# Designing a nanobody against a Sutterella GIY-YIG nuclease family protein

A leucine juts from a helix of the target, a GIY-YIG nuclease family protein from Sutterella, and several side chains of the starting nanobody gather around it. Beside it lie more hydrophobic residues, followed by an aspartate and two arginines.

Target sequence: MKLGSLTFKDNYGKTYPFGVYSKNTRFKAVVAIYAFLTTDNHVLYIGQTTDLSTRFNDHHKWNEASRLGFEKIAVCTQVTLLMLDVVERRLIEHYRPRCNELLRP

Starting nanobody: EVQLVESGGGLVQTGDSLRLSCAASGSDLGFYVSAWFRQAPGKQRELVARVFGEDNTGYADFAKVRFTISRDTAKQTVYLQMSSLRPEDTAVYYCAVLVKDDEYWGQGTQVTVSS

Predicted complex (target, then binder):
Amino acid sequence: MKLGSLTFKDNYGKTYPFGVYSKNTRFKAVVAIYAFLTTDNHVLYIGQTTDLSTRFNDHHKWNEASRLGFEKIAVCTQVTLLMLDVVERRLIEHYRPRCNELLRP
Amino acid sequence: EVQLVESGGGLVQTGDSLRLSCAASGSDLGFYVSAWFRQAPGKQRELVARVFGEDNTGYADFAKVRFTISRDTAKQTVYLQMSSLRPEDTAVYYCAVLVKDDEYWGQGTQVTVSS
């Protein structure tokens, strides 16, 4: 179920349109950048996928993000395969999501 | 405008090696992403390998061990070194680059691997 829209930003002045969906939404098989959000739109994780329809089956950060209040999934489909790495890196650099950190003391 | 020209394709035997080249012209700007894709008859185009930024490489699972993407920035050329080739690698191979926010694609070069 679509809950709304958000505009994500990077550090280079570019913006990205995201649709916001409930945590249990079933997605189509599309190339996308996605984010795990709290109810107040705090960004907990940013990832990429070539197939969104299967990406959340046993996702490695699902439980960690849920413990931190993950309730919504934001999705940007206005990306190509060539753009995935660039956009993911730029958004992670901007938002510094807690669940994208490799190590925490 | 960037133009990409692939070369190095051809007919080879199972187990052979082949190096594909992709020469860029029309701009002296560095490429932010450089990539190789392939498309076999009746199949969808799929990523083979890309290099992102200076040295950040990534590969499709089928390519991880056998293929290497590299780049010579002085020559504005992207390479795909393919080894241990198999019949299932038969496809048209396409070079693609991202310059700022613009994608550019080559015409493709045929690679055919016989048994």

All structures and binding outcomes here are predicted by computation, and none was measured in a laboratory. Each candidate makes one swap in the working design, the best nanobody so far. Residues are numbered sequentially along each chain, not by an antibody scheme.

## 1. E103R

Problem: What happens when E103R reverses a charge in the nanobody's CDR3?

Solution: The modelled interaction gets weaker. The glutamate hydrogen-bonds to target T80 and rests against T80 and L82, whereas arginine yields no reliable pose. Losing that hydrogen bond may be the cost.

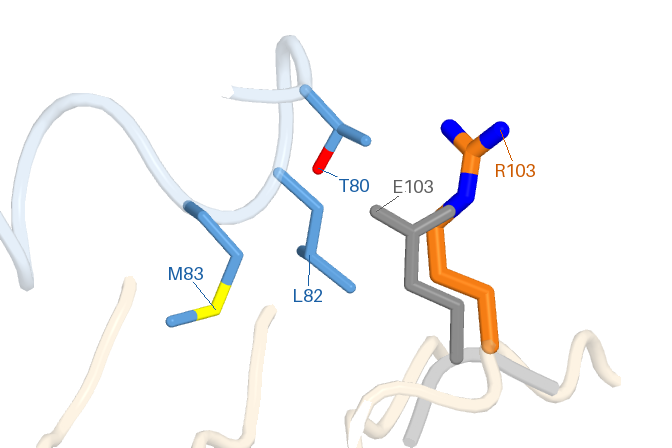
E103R beside target T80, L82 and M83, with the old side chain in gray, the new one in orange and target residues in blue. These views use one predicted model apiece and draw its polar contacts as dashes; the discussion ignores those that don't recur across predictions.

## 2. E103W

Problem: How does E103W, a broad aromatic at the same position, fare?

Solution: It is predicted to weaken binding. Tryptophan could in principle cover target L82, but the complex becomes uncertain, suggesting that hydrophobic bulk cannot replace glutamate's polar link to target T80.

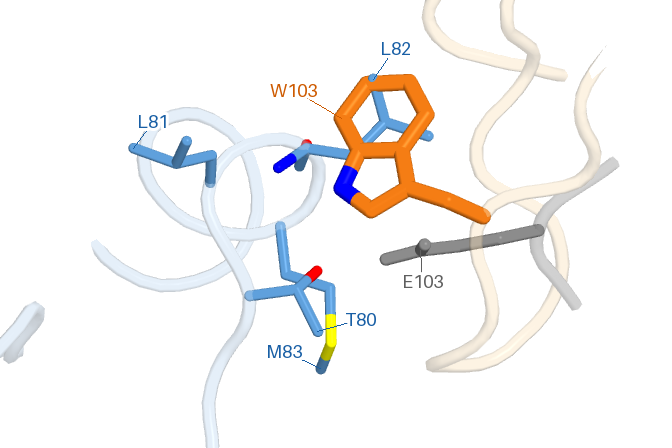
E103W laid onto the earlier pose, with target T80, L81, L82 and M83.

## 3. F52Y

Problem: What does F52Y, which adds a hydroxyl in CDR2, do?

Solution: Predicted binding weakens. The phenylalanine lies against target D85, V86 and R89, and the tyrosine version cannot be placed with confidence. The ring's tip may have little room for a polar group.

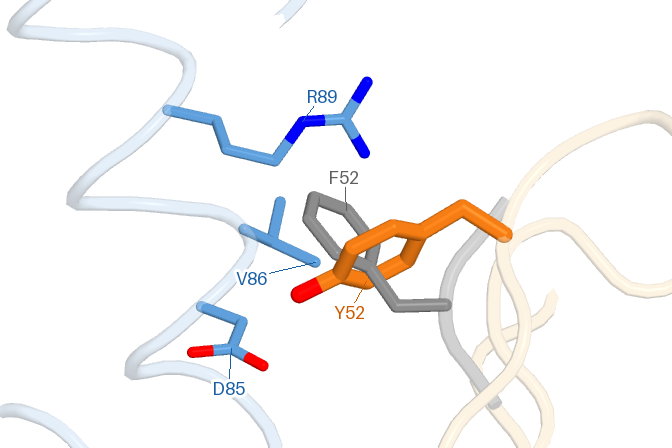
F52Y with target D85, V86 and R89.

## 4. A96V

Problem: A96V enlarges a small residue at the base of CDR3. What follows?

Solution: The modelled interaction weakens. Alanine touches target L82, while valine leaves the binding arrangement unresolved. Its two extra methyl groups plausibly crowd the space that the leucine occupies.

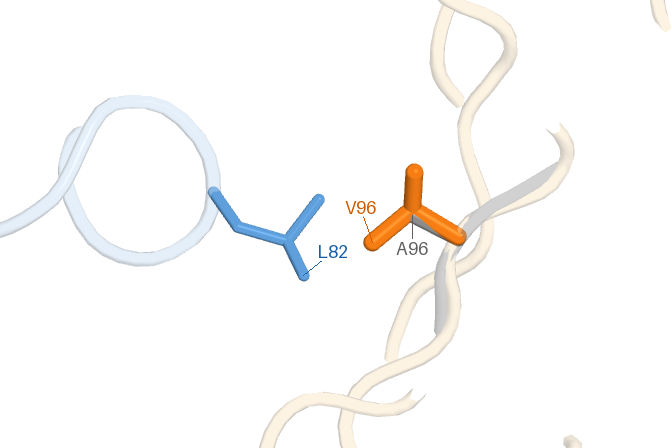
A96V superimposed on the earlier pose, next to target L82.

## 5. Y32W

Problem: How does the larger ring of Y32W, in CDR1, affect things?

Solution: Predicted binding is about unchanged. Tryptophan keeps tyrosine's contact with target V86 and also reaches R90, but nanobody D101 stops leaning on target K14. Gain and loss may cancel, and the swap is not kept.

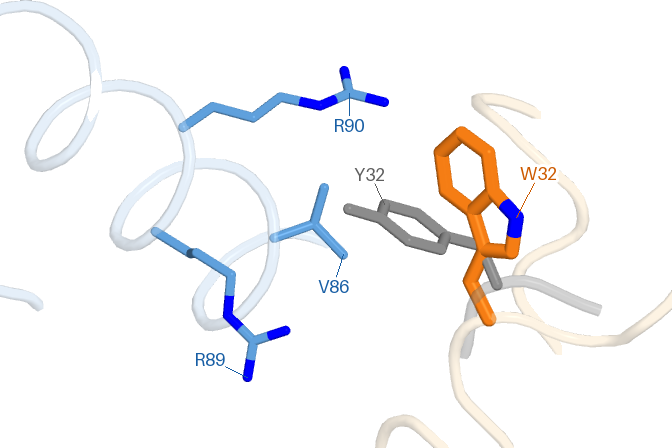
Y32W with target V86, R89 and R90.

## 6. E103Y

Problem: What about E103Y, which offers CDR3 both a ring and a hydroxyl?

Solution: This candidate is predicted to bind more weakly. No dependable structure emerges, so nothing shows that the hydroxyl can take over glutamate's hydrogen bond to target T80.

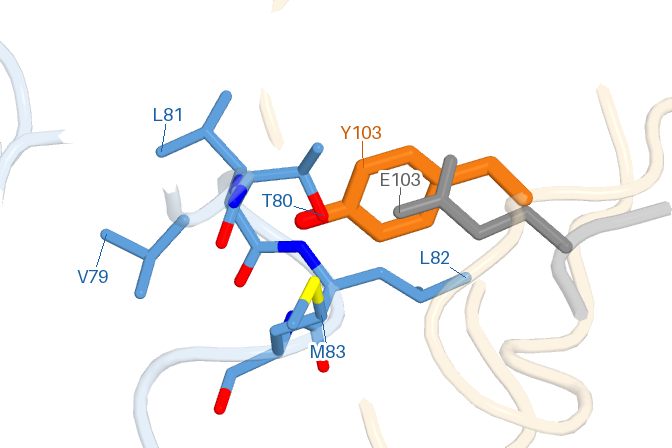
E103Y placed on the earlier pose, with target V79, T80, L81, L82 and M83.

## 7. F52W

Problem: What comes of widening the CDR2 ring with F52W?

Solution: The modelled interaction gets weaker. Phenylalanine's fit against target D85, V86 and R89 gives way to an uncertain pose. Together with the tyrosine result, this suggests that being aromatic is not enough here.

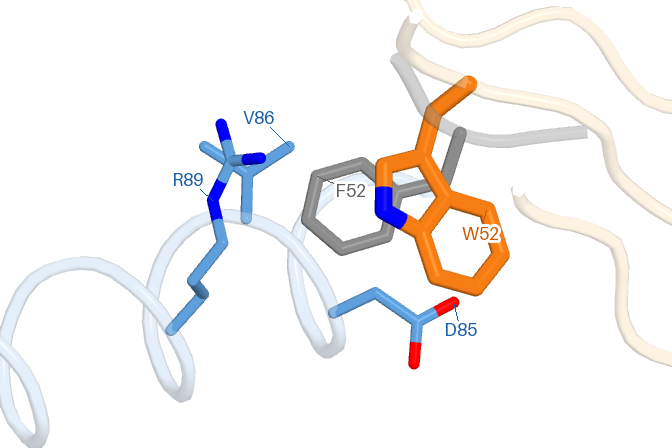
F52W laid onto the earlier pose, with target D85, V86 and R89.

## 8. Y32E

Problem: Y32E trades the CDR1 ring for an acid. What is the effect?

Solution: The swap is predicted to strengthen binding. Glutamate still touches target V86 and adds a salt bridge to R90, which probably outweighs the lost packing of nanobody D101 on target K14. Tryptophan also reached that arginine but could not pair with its charge. Y32E enters the working design.

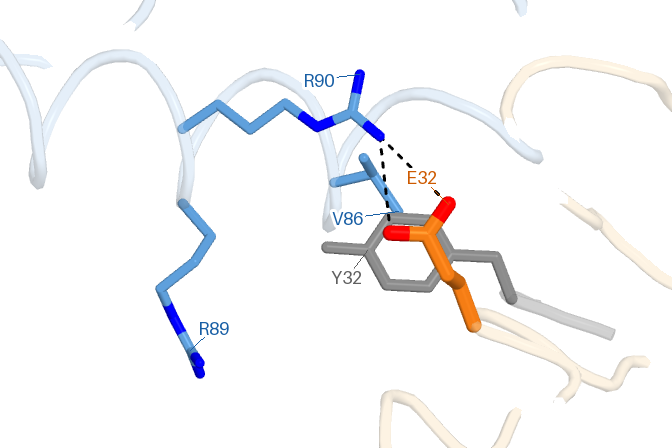
Y32E with target V86, R89 and R90.

## 9. V99A

Problem: What does trimming CDR3 with V99A do?

Solution: The modelled interaction stays much the same. Neither residue makes lasting contact with the target, which fits the neutral result. The working design keeps valine.

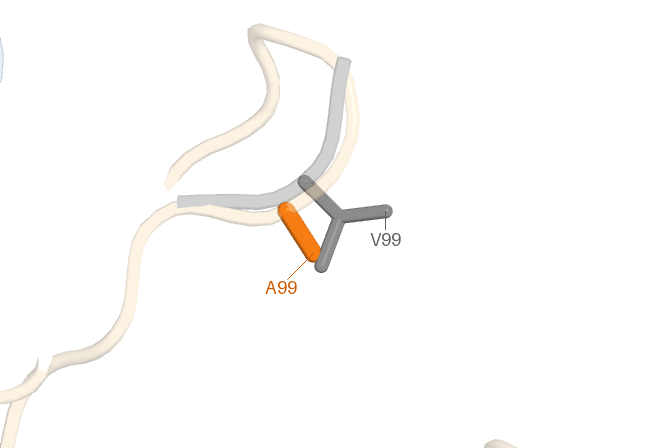
V99A, with no target residue near enough to draw.

## 10. F52P

Problem: How does the design respond to F52P in CDR2?

Solution: Predicted binding becomes much weaker, and the pose is no longer trustworthy. Proline removes the ring that covers target D85, V86 and R89, and its constrained backbone may also distort the loop.

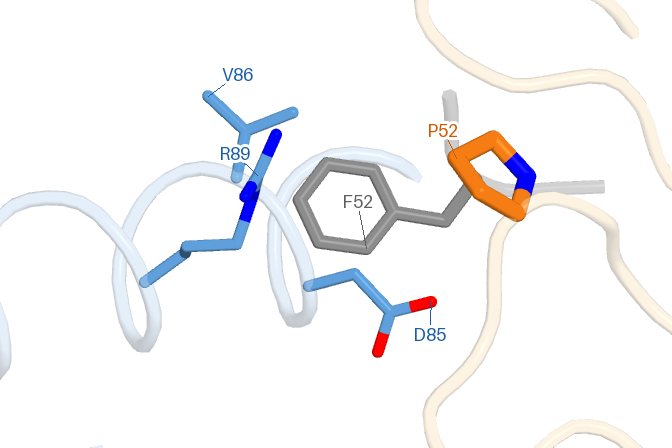
F52P with target D85, V86 and R89.

## 11. F52Y alongside E32

Problem: What does F52Y do now that the nanobody carries E32?

Solution: Again the modelled interaction weakens. This time the tyrosine can be placed: it retains target V86 and R89 but loses phenylalanine's contact with D85. The hydroxyl may push the ring out of position.

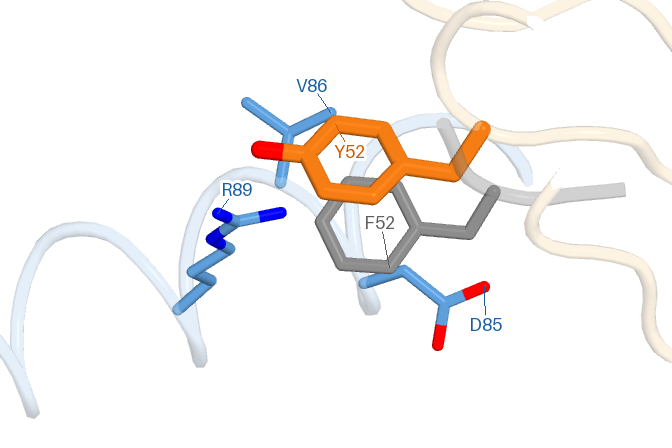
F52Y shown against target D85, V86 and R89.

## 12. L98Y

Problem: What happens when L98Y puts an aromatic ring in CDR3?

Solution: The modelled interaction gets stronger. Leucine touches target L82 and V86, and tyrosine keeps both while extending to M83. Fuller coverage of this hydrophobic helix face is the likely benefit. L98Y joins Y32E in the working design.

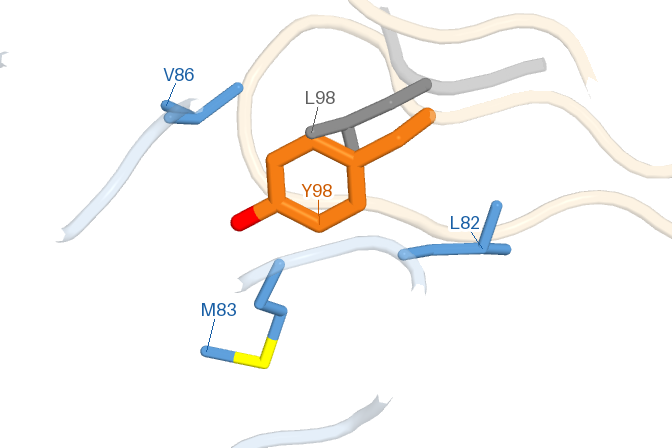
L98Y with target L82, M83 and V86.

## 13. Y98W

Problem: How does a still larger ring, Y98W, compare?

Solution: It is predicted to weaken binding sharply. Tryptophan holds on to target L82 and M83 but misses V86, and nanobody W105 loses touch with target L82. The double ring seems to fit poorly and disturb its neighbours.

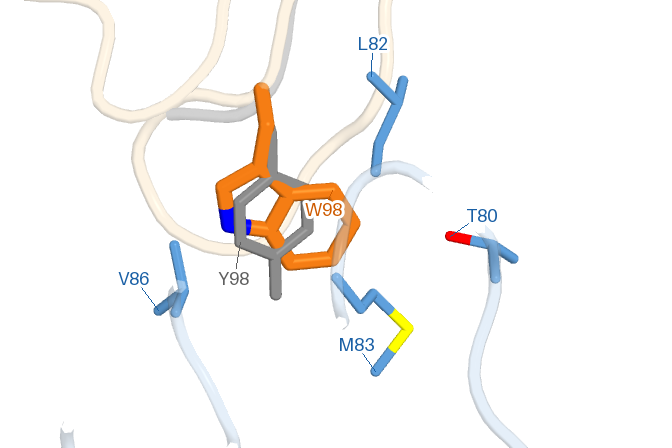
Y98W with target T80, L82, M83 and V86.

## 14. E103D

Problem: E103D keeps the CDR3 charge on a side chain one carbon shorter. What results?

Solution: The modelled interaction gets far weaker, with no well-defined arrangement. Charge alone is evidently insufficient. Glutamate's length probably lets it hydrogen-bond to target T80 while lying against L82.

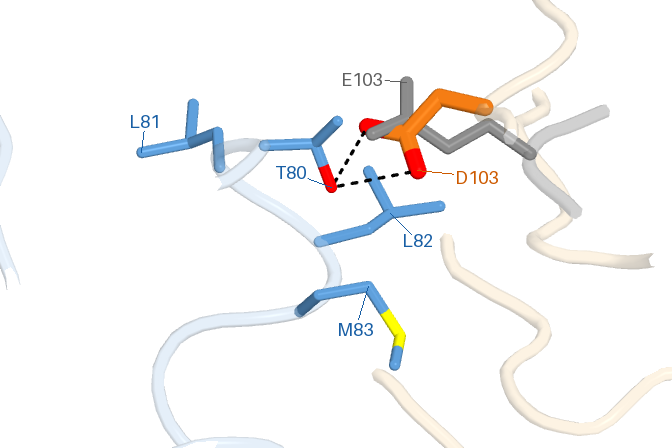
E103D with target T80, L81, L82 and M83.

## 15. Y98K

Problem: What does Y98K, a flexible, charged replacement in CDR3, bring?

Solution: Predicted binding holds roughly level. Of tyrosine's partners, target L82, M83 and V86, lysine keeps only M83. Nanobody V33 gains target M83 and V86, however, and nanobody R45 reaches target L81.

These gains may offset further losses: nanobody E32 leaves target V86, nanobody F52 leaves target D85, and the salt bridge that nanobody D101 now makes with target R90 breaks. The working design keeps tyrosine.

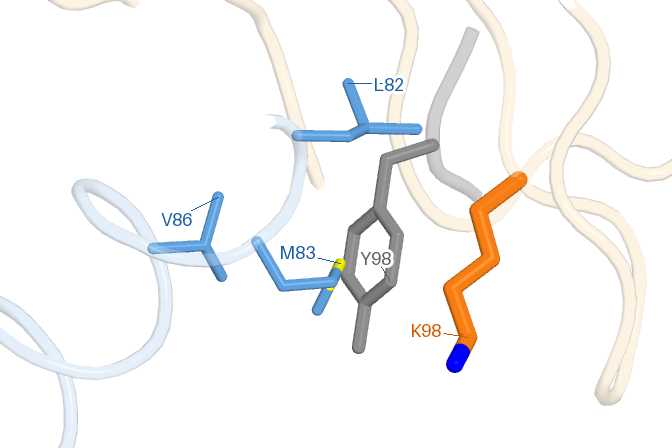
Y98K with target L82, M83 and V86.

## 16. F52Y alongside E32 and Y98

Problem: How does F52Y behave with both E32 and Y98 in the nanobody?

Solution: The modelled interaction weakens greatly. Tyrosine retains only target V86, giving up D85 and R89, and nanobody R50 comes close to the like-charged target R89. Nanobody E32 and Y98 both lose target V86, and D101 loses its bridge to target R90. One hydroxyl appears to unsettle much of the interface.

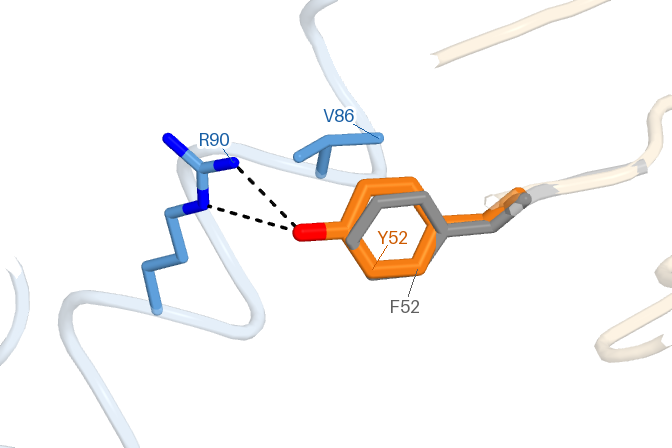
F52Y with target V86 and R90, the old binder laid onto the new pose.

## 17. G53R

Problem: What follows when G53R replaces a CDR2 glycine with arginine?

Solution: The swap is predicted to strengthen binding greatly, yet neither residue steadily touches the target. Instead, nanobody E54 gains a salt bridge to target R89, and nanobody V33 meets target V86. Nanobody E32 and F52 release that valine, and W105 comes off target L82.

Replacing a flexible glycine may favor a loop shape that presents E54, though the contacts do not establish this. G53R is carried forward.

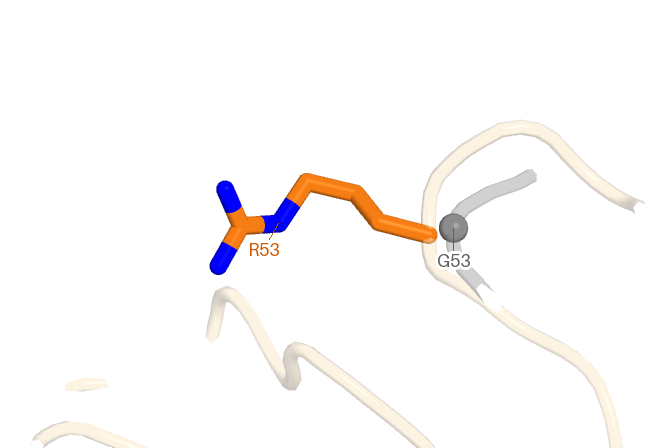
G53R with the old binder laid onto the new pose and no target residue close enough to show.

## 18. E32R

Problem: What does reversing the CDR1 charge with E32R do?

Solution: Predicted binding is far weaker. The bridge to target R90 disappears, and the nanobody takes a different pose in which R32 pairs with target D85 and E88. These new salt bridges apparently do not make up for leaving the earlier arrangement.

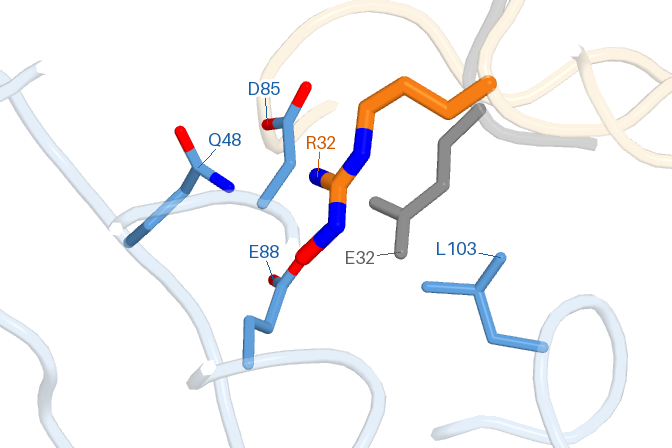
E32R with target Q48, D85, E88 and L103, the old binder superimposed on the new pose.

## 19. E32A

Problem: How does E32A, small and neutral at that position, fare?

Solution: The modelled interaction gets much weaker. Alanine has no stable contact to replace the bridge to target R90. Nanobody E54 also loses target R89, which now lies near the like-charged nanobody R53.

Nanobody V33 slips off target V86 as F52 returns to it, and nanobody R50 trades packing on target D85 for a hydrogen bond to target Q48. The acid at position 32 may therefore help align the wider interface.

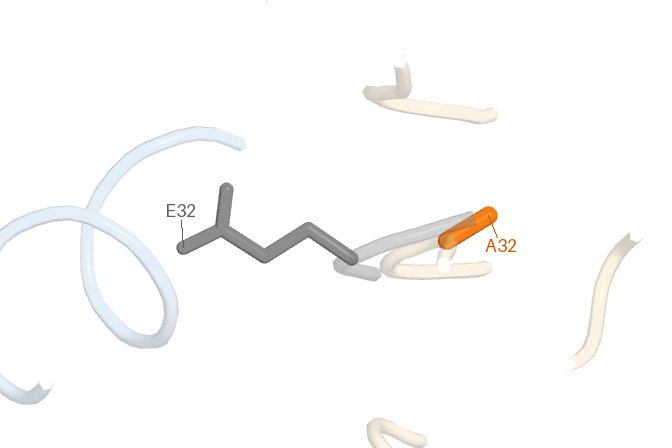
E32A with the old binder laid onto the new pose and no target residue within drawing range.

## The final design

The best design overall is candidate 17, which combines Y32E, G53R and L98Y. Its interface is modelled with confidence, and it is predicted to bind far more strongly than the starting nanobody.

Final sequence: EVQLVESGGGLVQTGDSLRLSCAASGSDLGFEVSAWFRQAPGKQRELVARVFREDNTGYADFAKVRFTISRDTAKQTVYLQMSSLRPEDTAVYYCAVYVKDDEYWGQGTQVTVSS

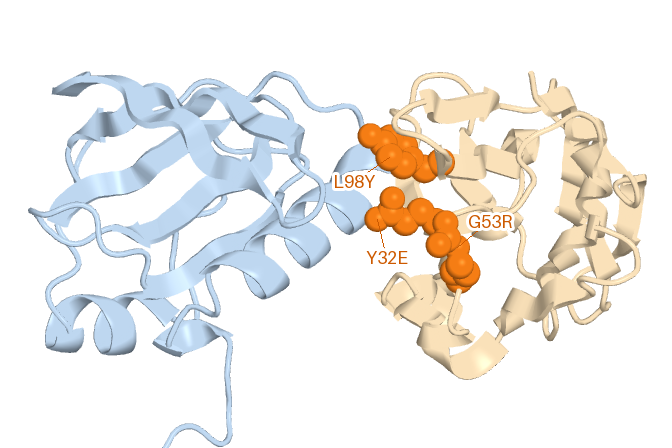
The whole final complex, with the target in pale blue, the nanobody in pale orange and side chains that differ from the start as orange spheres.

## What does this target want from a binder?

The predictions favor a close enclosure of target L82, built from nanobody V33, F37, A96, Y98 and E103, with framework F37 and R45 covering target L81. Position 96 does better with alanine than valine. Position 103 favors glutamate, with its hydrogen bond to target T80, over a shorter acid, arginine or an aromatic. At 98, tyrosine spans target L82, M83 and V86, although lysine does about as well with rearranged contacts.

Along the charged part of the helix, they favor complementary partners: nanobody E32 and D101 for target R90, nanobody E54 for target R89, and nanobody R50 for target D85. Of these, only position 32 was varied directly. In CDR2 they prefer phenylalanine at 52, and arginine over glycine at 53, probably for an indirect effect on the loop.

They argue against removing or reversing the charge of E32, putting tryptophan at 98, and replacing F52 with tyrosine, tryptophan or proline. Even conservative swaps such as F52Y and E103D can carry a large predicted cost at this site.